# Shaping a Minibinder Against Profilin

The target is profilin, a small actin-binding protein, here from the Leotiomycetes fungi. The site spans the helices near the two ends of its chain, where aromatic side chains sit among small polar and acidic ones.

The target sequence: MSWQAYVDDSMIGSGHADKGAIFGFDDLGMWASSTGFNITPEEIKVIHDALNSANLEKLQSEGIFIAGVKYVFSNKGVRSLYARKGTEGVVIVNTAKTILIAHHNDTMIAGNCSTVIEGLADYLGSSGY

The starting binder, 63 residues long: SKRAAIKKFRKIGIKKLKKEGASKKQIKNFNDFVDSLKGKPLSDIQLQLKPILKAIEIVPAMQ

Predicted starting complex, target first:
């Protein structure tokens, strides 16, 4: 049993994300990530602050960097952030204890990726995370 | 149908949780989660259930 299997089998195995990662919400430690999806401590700090902030202006002007790639900010929900780079994009959803990050490529539909990740977040929440 | 999909998902999920030794509280939390799916469109449920069933197998009640 491992957080890596959650990324590999539940997120990526859904067919609606090609890369994924899970961080601890409080400590911003990397619990798991797919190969090559190297989200830096600076990047996850920015993400965490954006999830907790009403300040969208910086996101709108500067975008979101994930594993060294800049994505254009698209939308923020209560516990979520969405950003795009052309037909690719990222979905970020937090729970009480985690931050889930998924990337979808140009063969995938952003809405399907977000729906899968939101469902996995809901399940984690029901399990105490 | 949505009702049938939810019924099947609950049955399979409870079976997996019991096999993994889930407590009564964990099973109750799962049933509450399943009840929450009734408010979602079928299209969302169809996308979510298989990934969640895999999560139960891989990450059973981690608490």
């Amino acid at each position: 049993m491992s957080w890596q299997a959650y990324v590999d089998d539940s997120m990526i195995g859904s067919g609606h994300a090609d890369k994924g990662a899970i961080f601890g919400f409080d400590d911003l430690g990397m619990w798991a990530s797919s190969t090559g999806f190297n989200i830096t401590p600076e990047e996850i700090k920015v993400i965490h602050d954006a999830l907790n902030s009403a300040n969208l202006e910086k996101l709108q002007s500067e975008g979101i960097f994930i594993a060294g790639v800049k994505y254009v900010f698209s939308n923020k929900g209560v516990r979520s952030l969405y950003a795009r780079k052309g037909t690719e994009g990222v979905v970020i959803v937090n729970t009480a204890k985690t931050i889930l990050i998924a990337h979808h490529n140009d063969t995938m539909i952003a809405g399907n990726c977000s729906t899968v990740i939101e469902g996995l977040a809901d399940y984690l929440g029901s399990s105490g995370y | 149908s949505k009702r049938a999909a939810i019924k099947k998902f609950r049955k399979i999920g409870i079976k997996k949780l019991k096999k993994e030794g889930a407590s009564k509280k964990q099973i109750k939390n799962f049933n509450d989660f399943v009840d929450s799916l009734k408010g979602k469109p079928l299209s969302d449920i169809q996308l979510q259930l298989k990934p969640i069933l895999k999560a139960i197998e891989i990450v059973p009640a981690m608490q």

All structures and outcomes here come from computation, and none from laboratory measurement. The binder lays its third helix across the site, with help from its second helix and a loop. Each mutant is built on, and compared with, the best design so far, called the template.

## The third helix across the site

What does Q48I do? The binder's Gln48 rests against the target's Thr115 and Gly119, hydrogen-bonding to the Thr115 backbone. Predicted affinity is higher, and this mutant becomes the template. Ile48 keeps both neighbors without the hydrogen bond, which suggests that covering this patch with a nonpolar side chain is worth more than the bond.

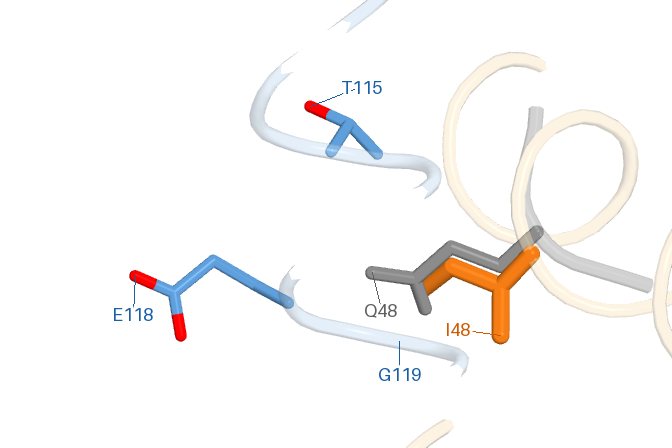
Q48I is shown with the old side chain gray, the new one orange, and the target's Thr115, Glu118 and Gly119 blue. Throughout, dashed lines are the polar contacts of just the one model drawn; the text follows the consensus of the predictions, so the two can differ.

What if I48F, A55V and V59L enlarge three side chains along that helix? Ile48 touches the target's Thr115 and Gly119, Ala55 its Tyr6, and Val59 its Ser2 and Tyr6. The combination is predicted to strengthen binding and is carried forward. Phe48 covers the same patch, Val55 meets the target's Ala5, Tyr6 and Ser10, and Leu59 reaches its Trp3, Tyr123 and Tyr129. Fuller hydrophobic packing is the likely reason, though this comparison cannot divide the credit.

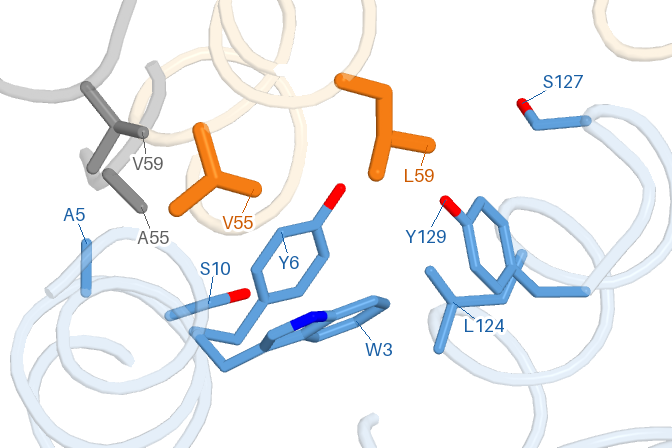
V59L and A55V appear near the target's Trp3, Tyr6 and Tyr129, with the old binder overlaid on the new pose.

How do I56Y, I58K and L59F fare? Ile56 lies against the target's Tyr123 and makes a backbone hydrogen bond with it, Ile58 touches its Ser2 and Tyr6, and Leu59 sits in its aromatic cluster of Trp3, Tyr123 and Tyr129. The mutant ranks far lower. Tyr56 loses the hydrogen bond, Lys58 forms a salt bridge with the target's Asp9, and Phe59 turns toward its Ser2 and Ala5. The new charge pair probably cannot repay the lost nonpolar packing.

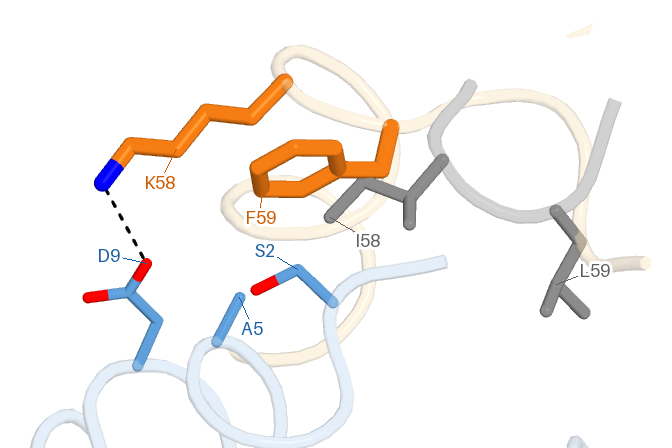
L59F and I58K appear by the target's Ser2, Ala5 and Asp9, with the old binder overlaid on the new pose.

What about K54N, I56M and L59M? Lys54 touches the target's Asp9 and hydrogen-bonds to its Gly13 backbone, while Ile56 and Leu59 both lean on its Tyr123. These replacements are predicted to destabilize the complex greatly. Asn54 bonds to the Asp9 backbone, but Met56 only grazes Tyr123 and Met59 finds no lasting partner. Flexible methionines may fit this surface less snugly than the branched residues they replace.

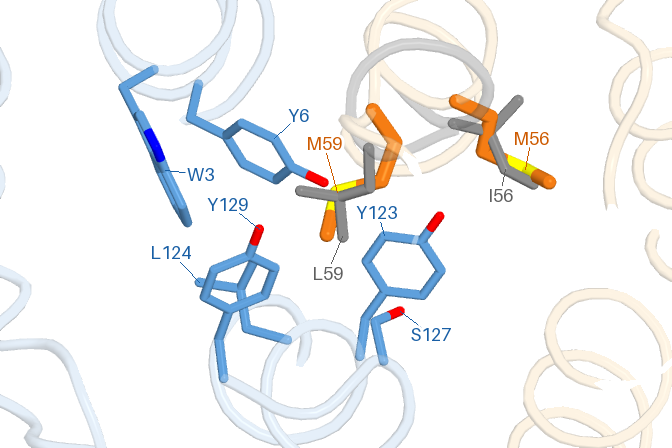
L59M and I56M are drawn with the target's Trp3, Tyr6, Tyr123 and Tyr129.

## The flanks and the aromatic cluster

What comes of L47F, K54L and I58L? Early in the third helix, Leu47 touches the target's His16, Asn112 and Thr115. Lys54 reaches its Asp9 and Gly13, and Ile58 its Ser2 and Tyr6. Predicted affinity is much lower. Phe47 keeps the same neighbors, Leu54 cannot bond to Gly13, and Leu58 gains a backbone hydrogen bond with Ser2 but leaves Tyr6. Losing that ring contact, or the positive charge beside Asp9, may contribute.

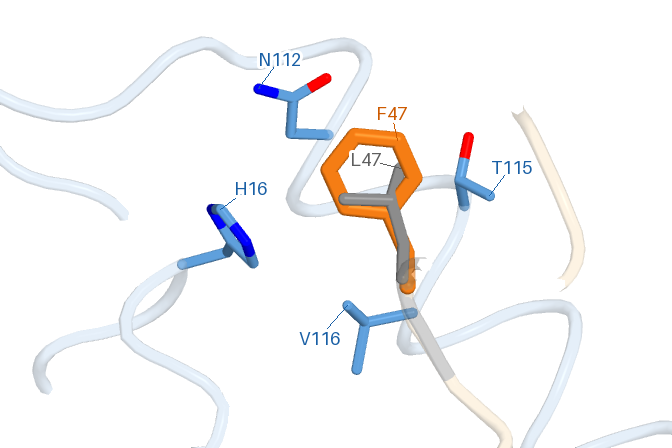
L47F is shown among the target's His16, Asn112, Thr115 and Val116.

How does the complex respond to F33R, L47N and I52W? Phe33, on the second helix, covers the target's Asp122 and Tyr123. Leu47 lies by its His16, and Ile52 meets its Leu120 and Tyr123. Binding is predicted to weaken sharply. The binder cannot be placed reliably, so its new contacts are unknown. Making two nonpolar positions polar while adding a bulky ring could plausibly disrupt the binding face.

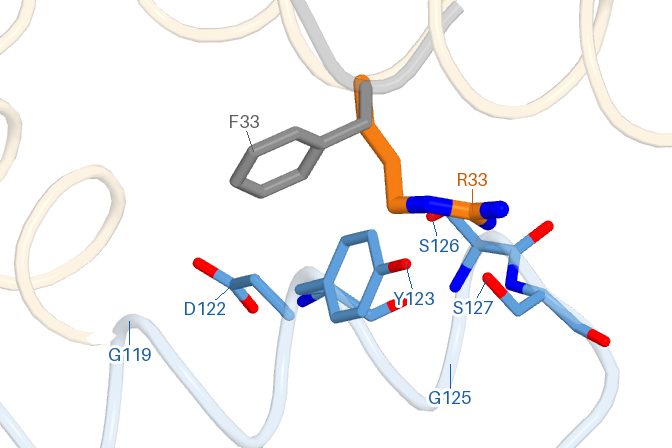
F33R is modelled on the template's pose, near the target's Asp122, Tyr123 and Ser126.

Where do D44E, V55A and L59V lead? Asp44 touches the target's Thr115, Val55 its Ala5, Tyr6 and Ser10, and Leu59 its aromatic cluster. This mutant ranks much lower than the template. Glu44 still meets Thr115, but Ala55 no longer presses on Ser10, and Val59 merely brushes the target's Ser2 and Ala5. The shorter side chains probably leave the interface underfilled.

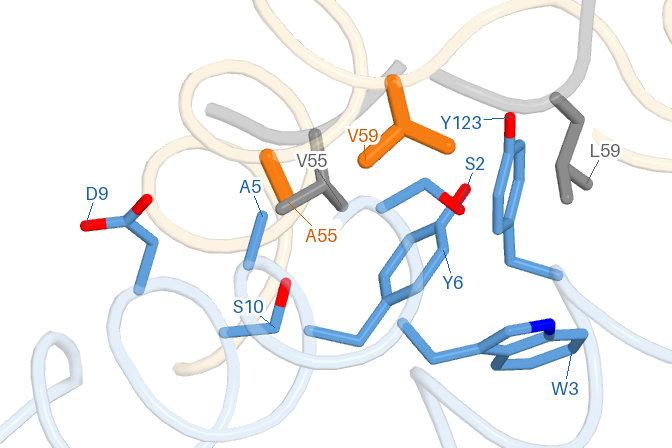
V55A and L59V appear with the target's Ser2, Trp3, Ala5, Tyr6 and Ser10.

What would you expect from F30E, F48Q and L59Y? Phe30 skims the target's Tyr123, Phe48 covers its Thr115 and Gly119, and Leu59 occupies the cluster. The set is predicted to diminish binding severely. No dependable arrangement emerges, so contacts cannot explain the result. Each replacement adds a polar group, which may be costly to bury in the interface or within the binder itself.

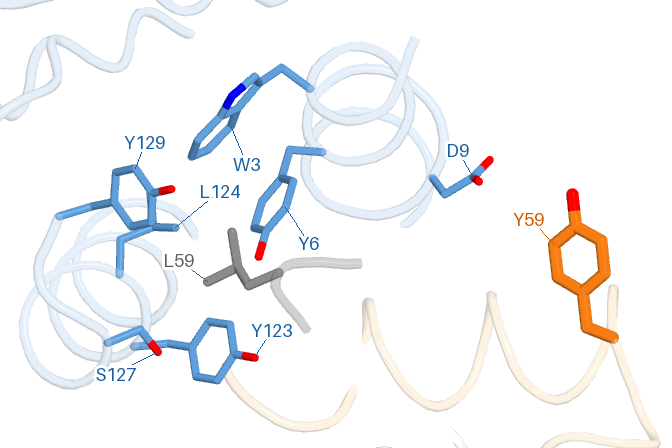
L59Y is placed on the template's pose, among the target's Trp3, Tyr6, Tyr123 and Tyr129.

And N29E, I52M and L59F? Asn29 touches the target's Ser126, Ile52 its Leu120 and Tyr123, and Leu59 its aromatic rings. Predicted affinity is far lower, even though Phe59 now contacts the target's Trp3, Tyr6, Tyr123, Leu124, Ser127 and Tyr129. Glu29 hardly reaches the surface, Met52 loses Leu120, and hydrogen bonds from the binder's Pro51, Lys54 and Ile56 disappear. Broad contact at one spot may come with poorer seating along the helix.

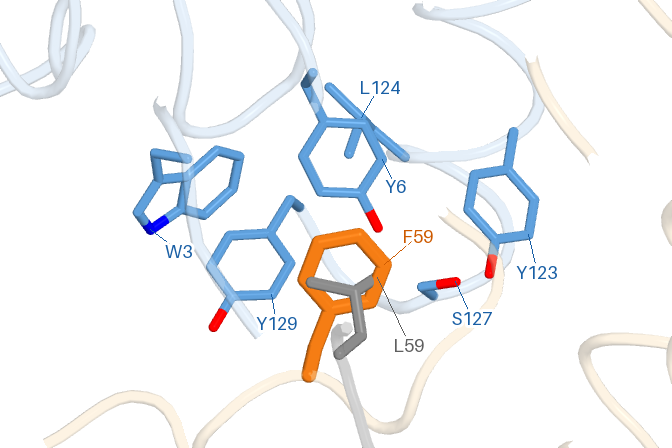
L59F is shown with the target's Trp3, Tyr6, Tyr123, Leu124, Ser127 and Tyr129.

What happens when F33L, K54V and L59V shrink three side chains? Phe33 rests on the target's Asp122 and Tyr123, Lys54 reaches its Asp9 and Gly13, and Leu59 sits in the cluster. The change is predicted to destabilize the complex markedly. The binder's placement is too uncertain to read contacts from, though losing reach at several points is a reasonable guess at the cause.

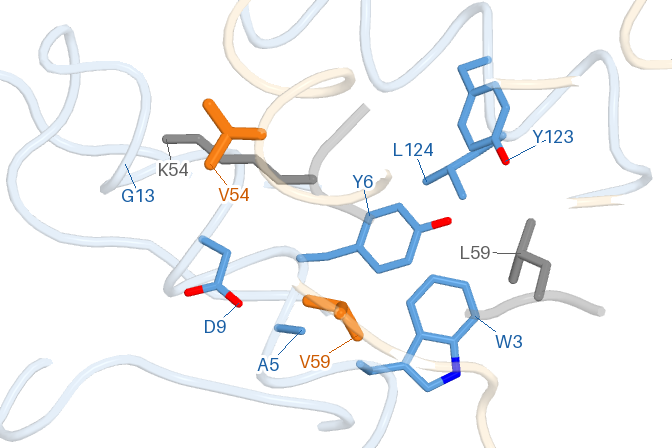
L59V and K54V are modelled on the template's pose, near the target's Trp3, Asp9, Gly13 and Tyr123.

What does V55A do alone? Val55 nestles against the target's Ala5, Tyr6 and Ser10. This single replacement is predicted to weaken binding greatly. Ala55 touches the target's Tyr6 and Tyr123 and makes a backbone hydrogen bond with Ser10, but the binder's Lys54 and Ile56 lose their hydrogen bonds. Here the effect belongs to one position: valine's extra methyl groups probably fill space and help seat its neighbors.

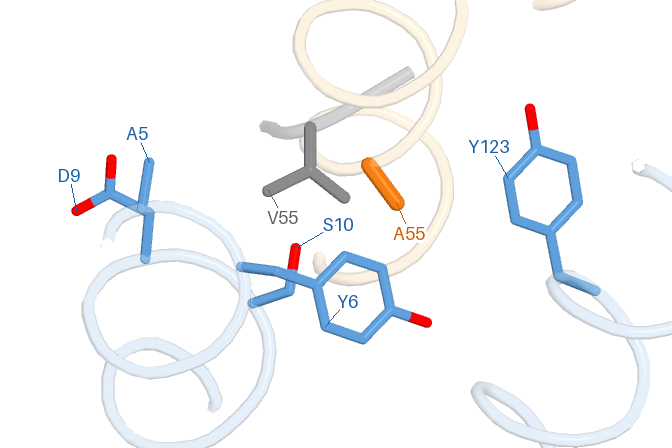
V55A is drawn beside the target's Ala5, Tyr6, Ser10 and Tyr123.

## Around the target's amino terminus

How do F33Y, L59F and M62Y compare with the template? Phe33 meets the target's Asp122 and Tyr123, Leu59 its aromatic cluster, and Met62 its Ser2 and Trp3. The mutant ranks far lower, with no trustworthy binding geometry to inspect. The larger side chains may crowd the site, so an aromatic target surface need not favor more rings on the binder.

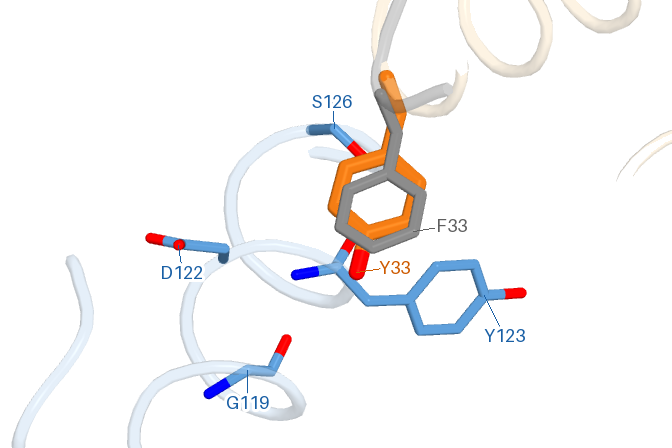
F33Y is placed on the template's pose, beside the target's Gly119, Asp122, Tyr123 and Ser126.

What follows from D44E, V55K and L59M? Asp44 lies against the target's Thr115, Val55 against its first helix, and Leu59 in the cluster. Together they are predicted to diminish binding steeply. The binder adopts a different pose, with Glu44 near the like-charged Glu42 of the target and Lys55 lacking a stable contact. Met59 touches the target's Trp3, Tyr6 and Tyr129. A long, charged lysine probably suits valine's niche poorly, although its effect is not isolated.

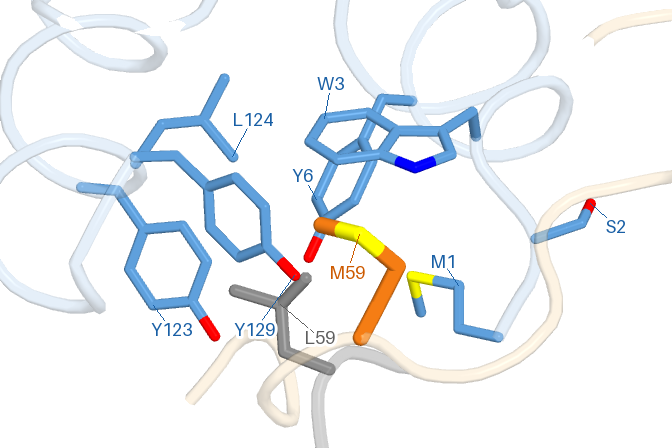
L59M appears with the target's Trp3, Tyr6 and Tyr129.

What of E20H, P60M and A61S? Glu20 is on the binder's first helix, Pro60 and Ala61 are near the end of its third, and none holds a consistent contact with the target. The trio is predicted to boost binding, and the mutant becomes the template. Ser61 touches the target's Met1 and hydrogen-bonds to its backbone, while His20 and Met60 remain unengaged. The binder's Ile58 also reaches Met1, though Lys54 and Ile56 give up their hydrogen bonds, so those bonds appear dispensable. The hold on Met1 may help, as may removing a proline from the helix, but neither is tested alone.

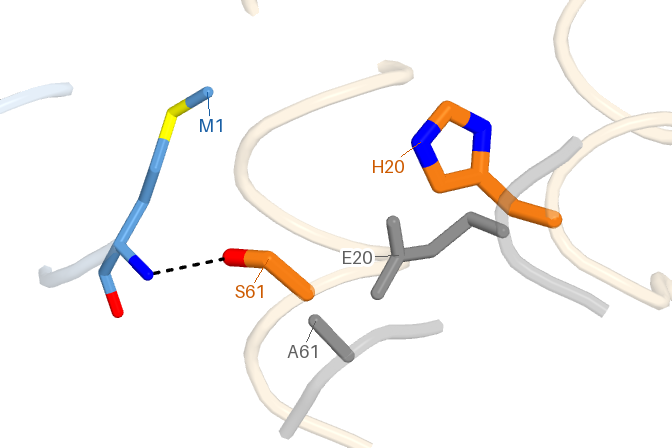
A61S and E20H are shown along with the target's Met1.

How does this template take I12R, P51V and L59I? Ile12, on the first helix, has no regular target partner. Pro51 touches the target's Ser10 and Ser14, with a backbone hydrogen bond to Ser10, and Leu59 now meets its Trp3 and Leu124. Predicted affinity is much lower. Arg12 stays unengaged, Val51 keeps only Ser14, and Ile59 loses Trp3 while touching the target's Tyr6, Tyr123, Leu124 and Ser127. Letting go of Ser10 and Trp3 may outweigh new hydrogen bonds elsewhere, and arginine could also disturb the binder's fold.

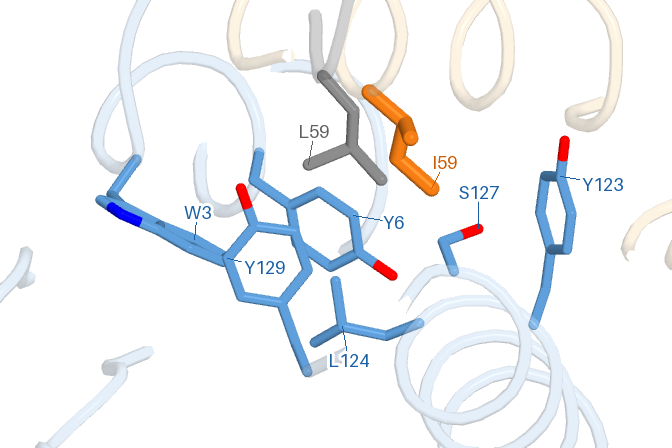
L59I is drawn among the target's Trp3, Tyr6, Tyr123, Leu124 and Ser127.

What do L47T, I52F and M62H bring? Leu47 touches the target's His16, Asn112 and Thr115, Ile52 its Tyr123, and Met62 its Met1, Ser2 and Trp3. They are predicted to destabilize the complex substantially. Thr47 loses His16, Phe52 stays on Tyr123, and His62 retains only Ser2. The binder shifts, breaking its Pro51 hydrogen bond with the target's Ser10. Added bulk in the middle, with less nonpolar contact at either end, may unseat the helix.

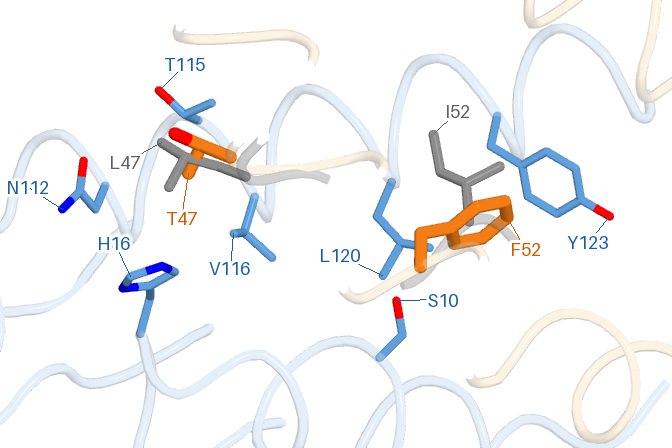
L47T and I52F appear with the target's His16, Asn112, Thr115 and Tyr123.

## The whole interface

The best design is the mutant that adds E20H, P60M and A61S to the retained Phe48, Val55 and Leu59. It ranks far higher than the starting binder, and its interface is predicted with confidence.

Its sequence: SKRAAIKKFRKIGIKKLKKHGASKKQIKNFNDFVDSLKGKPLSDIQLFLKPILKVIEILMSMQ

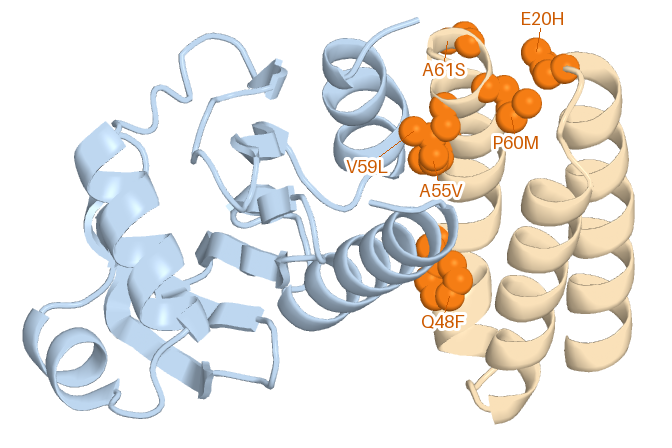
The final complex shows the target in pale blue and the binder in pale orange, with side chains that differ from the start as orange spheres.

What, then, does this profilin want? The predictions favor a closely fitted nonpolar stripe along the binder's third helix: phenylalanine at 48 over the target's Thr115 and Gly119, valine at 55 against its Tyr6 and Tyr123, and leucine at 59 by its Trp3 and Leu124. Single replacements support isoleucine over glutamine at 48 and valine over alanine at 55. Every mutant that gives up Leu59 ranks far lower, but each carries other changes too.

Around that stripe, the favored binder keeps nonpolar Phe33, Ile52 and Ile56 on the target's Tyr123, Leu47 by its His16, and Pro51 by its Ser10. The binder's Lys40 and Lys54 sit beside the target's Asp122 and Asp9, while Ile58, Ser61 and Met62 hold the target's amino terminus. The predictions argue against shrinking position 55 and, less directly, against putting charges into the nonpolar face or large rings at 52 and 59.